# Tuning a minibinder against human C11orf68

The binder covers a mostly helical surface of human C11orf68 (UPF0696 protein C11orf68), where methionines, alanines and aromatic rings lie among acidic side chains.

Target sequence: EDGFTAEHLAAEAMAADMDPWLVFDARTTPATELDAWLAKYPPSQVTRYGDPGSPNSEPVGWIAVYGQGYSPNSGDVQGLQAAWEALQTSGRPITPGTLRQLAITHHVLSGKWLMHLAPGFKLDHAWAGIARAVVEGQLQVAKVSPRAKEGGRQVICVYTDDFTDRLGVLEADSAIRAAGIKCLLTYKPDVYTYLGIYRANRWHLCPTLYESRFQLGGSARGSRVLDRANNVELT

Starting binder, 97 residues: DPEEKEELIEKLIELIRRALERARRLAEEGRVDEAKWLMIKARIIAYIYAEMTGDPELVREVIREAVEILREIAEKTGDPKAEEALKLAEEKLKSVE

This is the structural model for those sequences.
Amino acid sequence: EDGFTAEHLAAEAMAADMDPWLVFDARTTPATELDAWLAKYPPSQVTRYGDPGSPNSEPVGWIAVYGQGYSPNSGDVQGLQAAWEALQTSGRPITPGTLRQLAITHHVLSGKWLMHLAPGFKLDHAWAGIARAVVEGQLQVAKVSPRAKEGGRQVICVYTDDFTDRLGVLEADSAIRAAGIKCLLTYKPDVYTYLGIYRANRWHLCPTLYESRFQLGGSARGSRVLDRANNVELT
Amino acid sequence: DPEEKEELIEKLIELIRRALERARRLAEEGRVDEAKWLMIKARIIAYIYAEMTGDPELVREVIREAVEILREIAEKTGDPKAEEALKLAEEKLKSVE
């Protein structure tokens, strides 16, 4: 099997984190300017490295929208990392409960709903809906990857501030569905990202905590959400 | 696939170097919080490396380099954020040695 796909994607994401971002910041930019910005920088046309014919002449790592109430609070990530390193040498078992407790102890509680879409109208439409939901206050912050070479799938990340607040995570899922998004969503707590834990890991941890599937007429929320860690349907 | 693994390992090492060099530059400009985030990212990348290879030594190297960067900045600027970060980083380094 191609056993390093997740690691390769993680490396690309880390590289993107270090390049410039295109940001619409509702805290400093009037909401009336959002539609023009979206039209200028559709994610299917913003290129990772500034290709000829794209709206950007420089590399772009991420395209992001910050809501009016966005207040960055990543918690004690350095303390989290130190505790993780100590835990690995302690001989104690490493389980999903262990990761949850580390996250709580260090207040590293954020997480994100993820969706993967091919470049084109569907991606640009989904992003525009998410961006509007962020500016209108139904969501807090979101980002989307720019177009990579050869039209590979791009990712939209919609952040929530506390993965242990199940109601808040489900409310974000509902806001995403209200924006007309029908694709599969997966939810990953940031604790896994900060500890470099991806699908293929020696502890057999599952970094995807929830899956959300669009469900027409089956739920008041418009989706069916599965807790992947406990294999339990929440809706 | 050993060839794919080798290429990814080289990419991870290069990303760590980029992150730490940029962290040093940002800290020299007084942008300590941004430098700390790049040190966090370098450490994440080192975790990925350690998982792929079974060898945690690169994690230790990243921690040592981060301590050196913070020490230099604390000495040059006296920035309380750099001094606090240095104290915590030095405590961590002692615990792994």

All structures and outcomes here are computed predictions, and none has been tested experimentally. Each trial mutates the reference, meaning the best binder so far.

## E4->L and K5->I

What is the predicted binding outcome of E4->L with K5->I?

No meaningful shift, so the starting design remains the reference. In the binder's first helix, L4 replaces a negative charge near target D2 and rests against target E1. I5 touches target F4, as the lysine did. Easing repulsion might help, but binder L8 loses target F4, which may offset it.

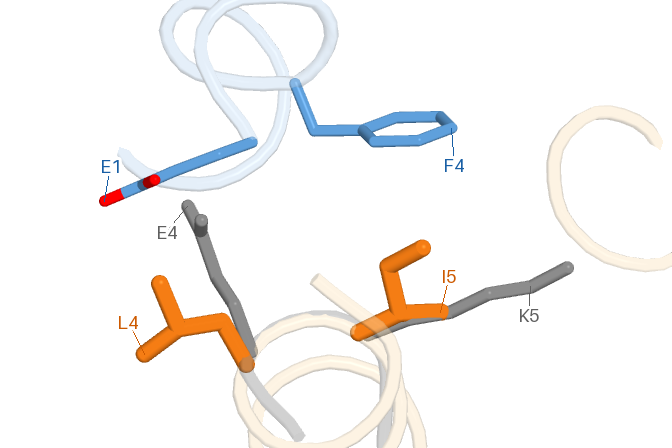
E4->L and K5->I near target E1 and F4, with old side chains gray, new ones orange and target residues blue. Each close-up shows one of several predicted models, with close polar atoms joined by dashes; the discussion ignores those that don't recur across predictions.

## M39->L, I63->M and K92->V

What net effect on binding is expected from M39->L, I63->M and K92->V?

A net loss, and the mutations are dropped. In the fourth helix, V92 still lies against target A82 and E85 but cannot form lysine's salt bridge to E85. Neither L39 in the second helix nor M63 in the third keeps steady contact with the target. Binder I40 also loses its backbone hydrogen bond to target Q81.

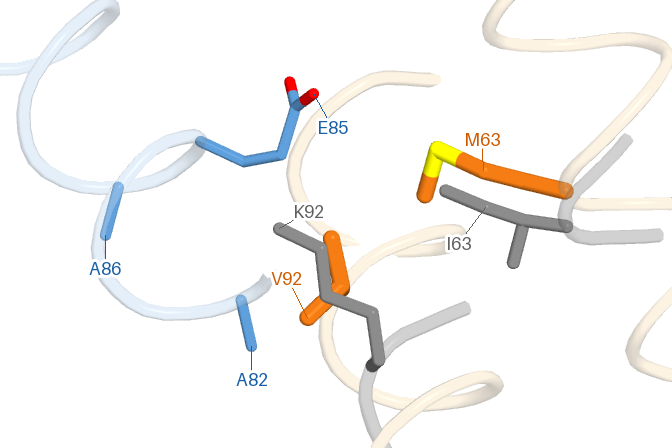
K92->V and I63->M with target A82, E85 and A86.

## M39->L, I63->M and K92->L

Up, down or flat: where does predicted binding go with M39->L, I63->M and K92->L?

Down, so the reference stands. Leucine, like valine, touches target A82 and E85 without the salt bridge. M63 now reaches target E85, but binder R43 loses its own bridge to that residue, and binder I40 and Y47 lose hydrogen bonds to target Q81.

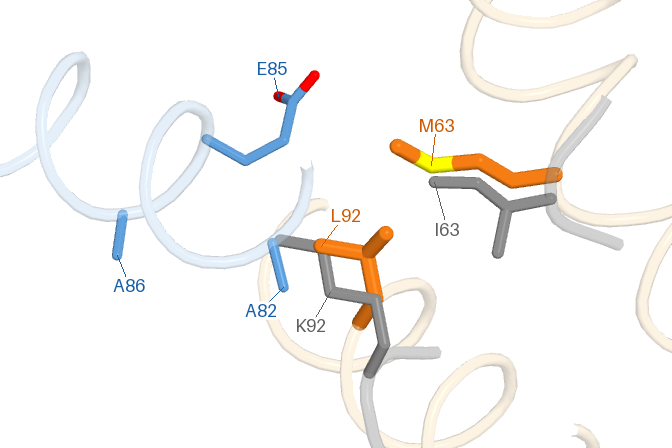
K92->L and I63->M with target A82, E85 and A86.

## K36->R, M39->L, I63->M and K92->A

What is the modelled binding outcome of K36->R, M39->L, I63->M and K92->A?

An improvement, and all four enter the reference. A92 gives up target E85 and touches only A82, while M63 lies against target E85. R36, in the second helix, grazes target Q78 as lysine did.

The salt bridge from position 92 therefore seems dispensable. Alanine may fit the target helix better than valine or leucine, since binder I40 keeps its hydrogen bond this time. However, K36->R is also new, so alanine cannot take sole credit.

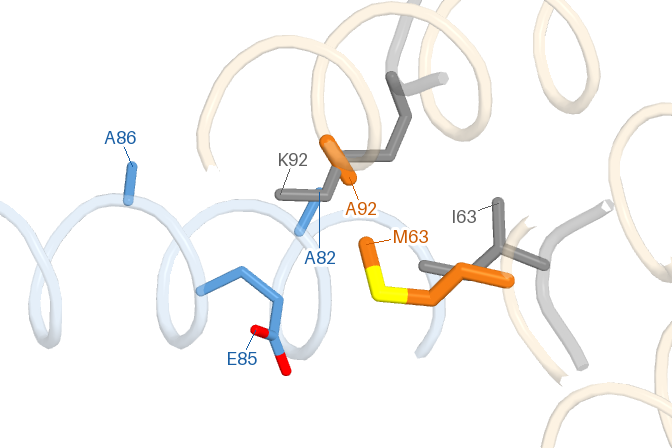
K92->A and I63->M with target A82, E85 and A86.

## L26->K, R31->D, R36->K, A66->S and L88->K

What is the computed net effect of L26->K, R31->D, R36->K, A66->S and L88->K?

A net gain in predicted binding, and all five carry forward. In the fourth helix, L88 only brushes the target, whereas K88 forms a salt bridge with target D76 and lies along Q78. Binder position 36 still grazes target Q78, and positions 26, 31 and 66 make no lasting contact. The new bridge is a plausible cause, though it is not isolated.

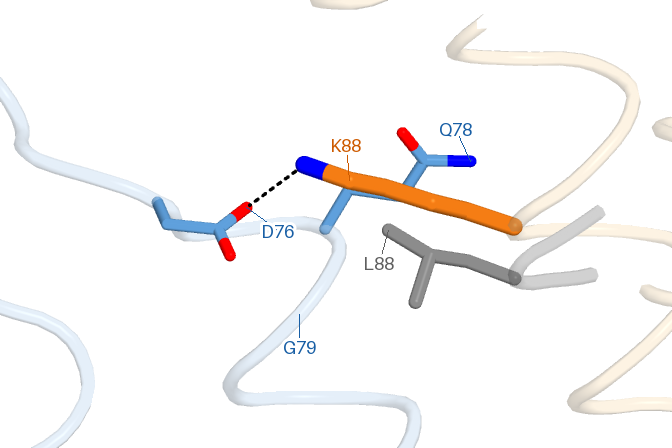
L88->K with target D76, Q78 and G79.

## D31->R and S95->A

Do D31->R and S95->A send predicted binding up, down or leave it flat?

Flat, and neither is kept. Binder position 31, in a loop, and position 95, in the fourth helix, have no steady target contact before or after, which may be why even a charge reversal matters little.

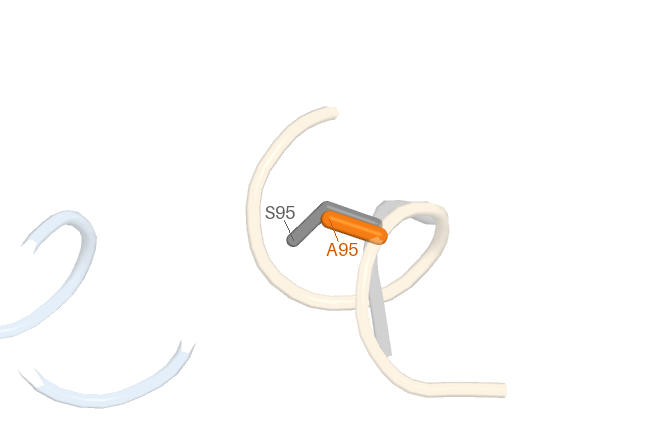
S95->A, with no target residue close enough to draw.

## K88->I and S95->A

What binding outcome is expected from K88->I with S95->A?

No meaningful shift, so the reference holds. I88 loses the bridge to target D76 but stays against Q78, while A95 skims target A86 and T89. This suggests that the bridge is not essential, and that a nonpolar contact with Q78 can serve.

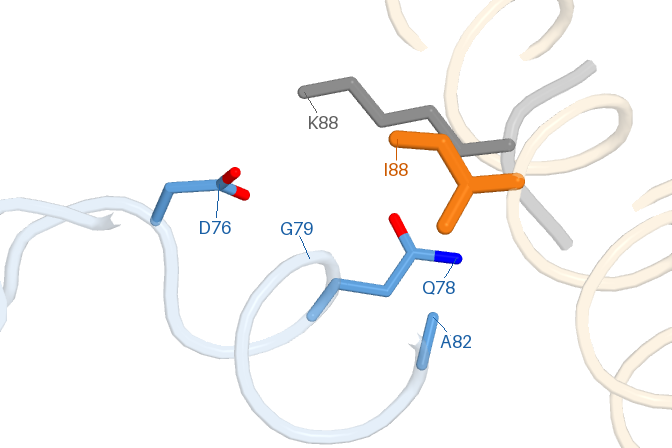
K88->I with target D76, Q78, G79 and A82.

## A50->E, K88->I and S95->A

What is the net effect on modelled binding of A50->E, K88->I and S95->A?

No net effect, and the reference is unchanged. In the second helix, E50 forms a salt bridge with target R202, where alanine has no steady contact. I88 again keeps target Q78 and loses D76, and A95 has no stable partner. One bridge is traded for another without evident benefit.

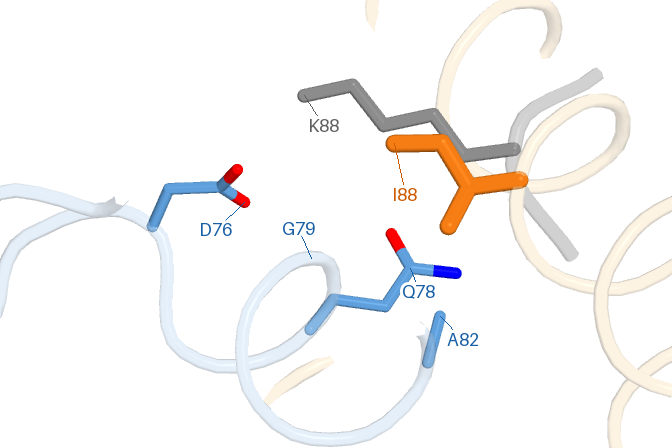
K88->I beside target D76, Q78, G79 and A82.

## A50->E

Up, down or flat: how does A50->E alone affect predicted binding?

Flat, so it is not adopted here. The glutamate again reaches target R202, which alanine does not. Pairing charges costs some of their favorable interaction with water, which may explain why the added bridge yields so little.

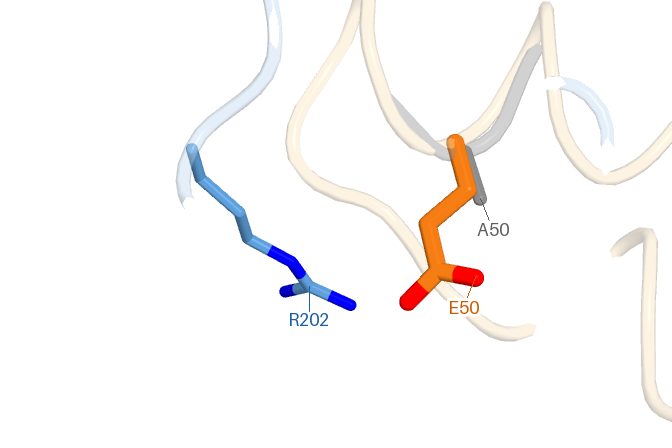
A50->E with target R202.

## D31->R and S66->T

What is the computed binding outcome of D31->R with S66->T?

No meaningful shift, and both are set aside. Neither the loop position nor position 66 in the third helix engages the target, before or after. Binder I40 loses its hydrogen bond to target Q81, so that loss alone probably does not explain the setbacks with V92 and L92.

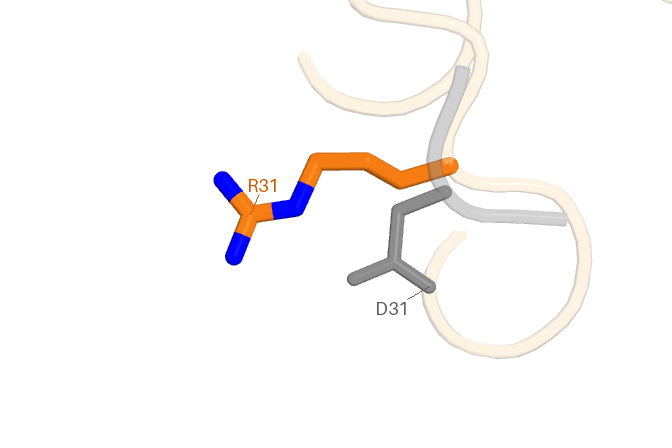
D31->R, with no target residue near enough to show.

## A50->E, M63->I and K88->I

What net effect on binding is predicted for A50->E, M63->I and K88->I?

A slight net gain, making this the reference. E50 adds the bridge to target R202, I63 touches target E85 as methionine did, and I88 keeps target Q78 while losing D76. Binder R22 also gains a bridge to target D19.

The earlier trial containing both E50 and I88 comes out flat. This one differs by restoring I63 and retaining S95, so the small gain belongs to the combination.

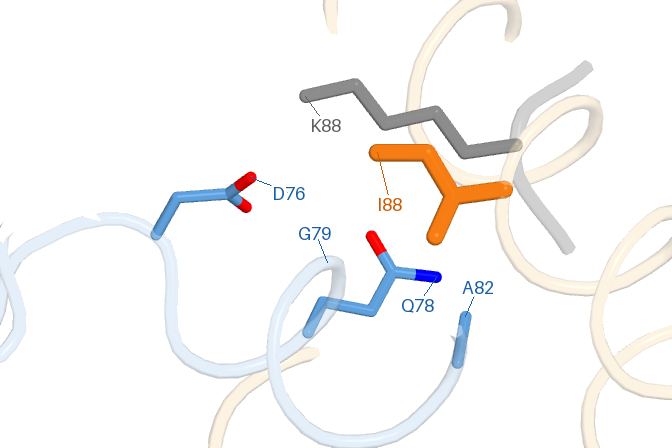
K88->I near target D76, Q78, G79 and A82.

## I44->H and I45->M

Is predicted binding up, down or flat with I44->H and I45->M?

Far down, and both are rejected. In the second helix, both isoleucines press against target M14, and I44 also meets target Y194. H44 leaves M14, touches target Y194 and L195, and hydrogen bonds to target Q81 and the Y194 backbone. M45 keeps target M14 and adds A10.

A polar ring in this greasy patch may cost more than its hydrogen bonds repay, although the flexible methionine could share the blame.

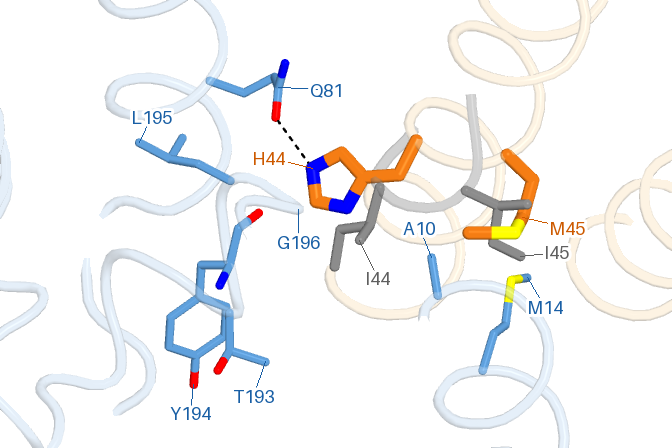
I44->H and I45->M with target A10, M14, Q81, Y194 and L195.

## A19->M, S95->A and V96->I

What is the predicted binding outcome of A19->M, S95->A and V96->I?

No meaningful shift, so the reference stays. In the first helix, M19 keeps target M18 and adds M14, but binder L38 loses M18. At the binder's far end, A95 adds target A86 to its contact with E85, while I96 holds E85 more loosely than valine. These changes may cancel.

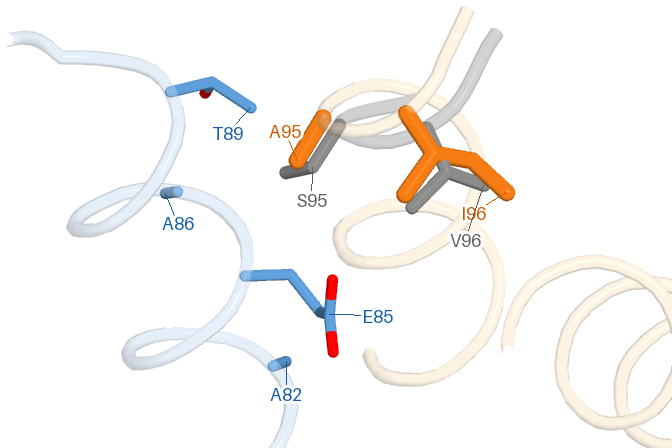
S95->A and V96->I with target A82, E85, A86 and T89.

## K5->G and E50->D

What net effect on binding is expected from K5->G with E50->D?

No net effect, and neither is retained. Without a side chain, G5 scarcely reaches target F4, which lysine lies against. The shorter D50 preserves the bridge to target R202 and adds a backbone hydrogen bond to it. Either both mutations are tolerated or their effects offset.

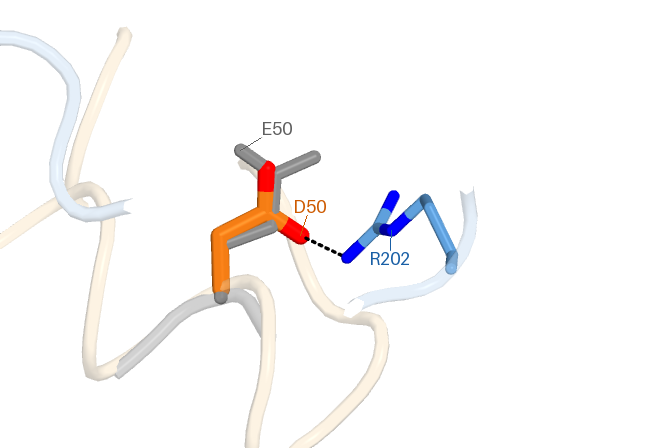
E50->D with target R202.

## The final design and what the target asks of a binder

The best design comes from the A50->E, M63->I and K88->I trial. It is predicted to bind far better than the start, with a confidently modelled interface. Overall it carries L26->K, R31->D, M39->L, A50->E, A66->S, L88->I and K92->A.

Final sequence: DPEEKEELIEKLIELIRRALERARRKAEEGDVDEAKWLLIKARIIAYIYEEMTGDPELVREVIRESVEILREIAEKTGDPKAEEALKIAEEALKSVE

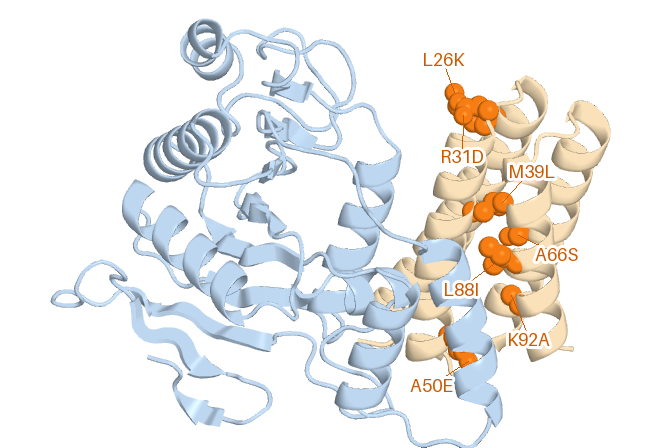
The final complex, with the target pale blue, the binder pale orange and side chains that differ from the start as orange spheres.

The predictions favor a nonpolar center on the binder's second helix: I44 and I45 against target M14, I48 against target Y198, and aromatic Y47 against target W84 and L195. From the first helix, L8 and L15 cover target F4, A11 and A15. Around them, binder K41, R43 and E51 pair with target D17, E85 and R202, respectively. Of these binder positions, only 44 and 45 are varied, so the others' roles rest on modelled contacts.

On the fourth helix, the favored designs have a small alanine at 92, facing target A82, and either isoleucine or lysine at 88, along target Q78. The predictions argue against the combinations with valine or leucine at 92, and most strongly against histidine at 44 with methionine at 45. They favor preserving the nonpolar fit over simply adding salt bridges or hydrogen bonds.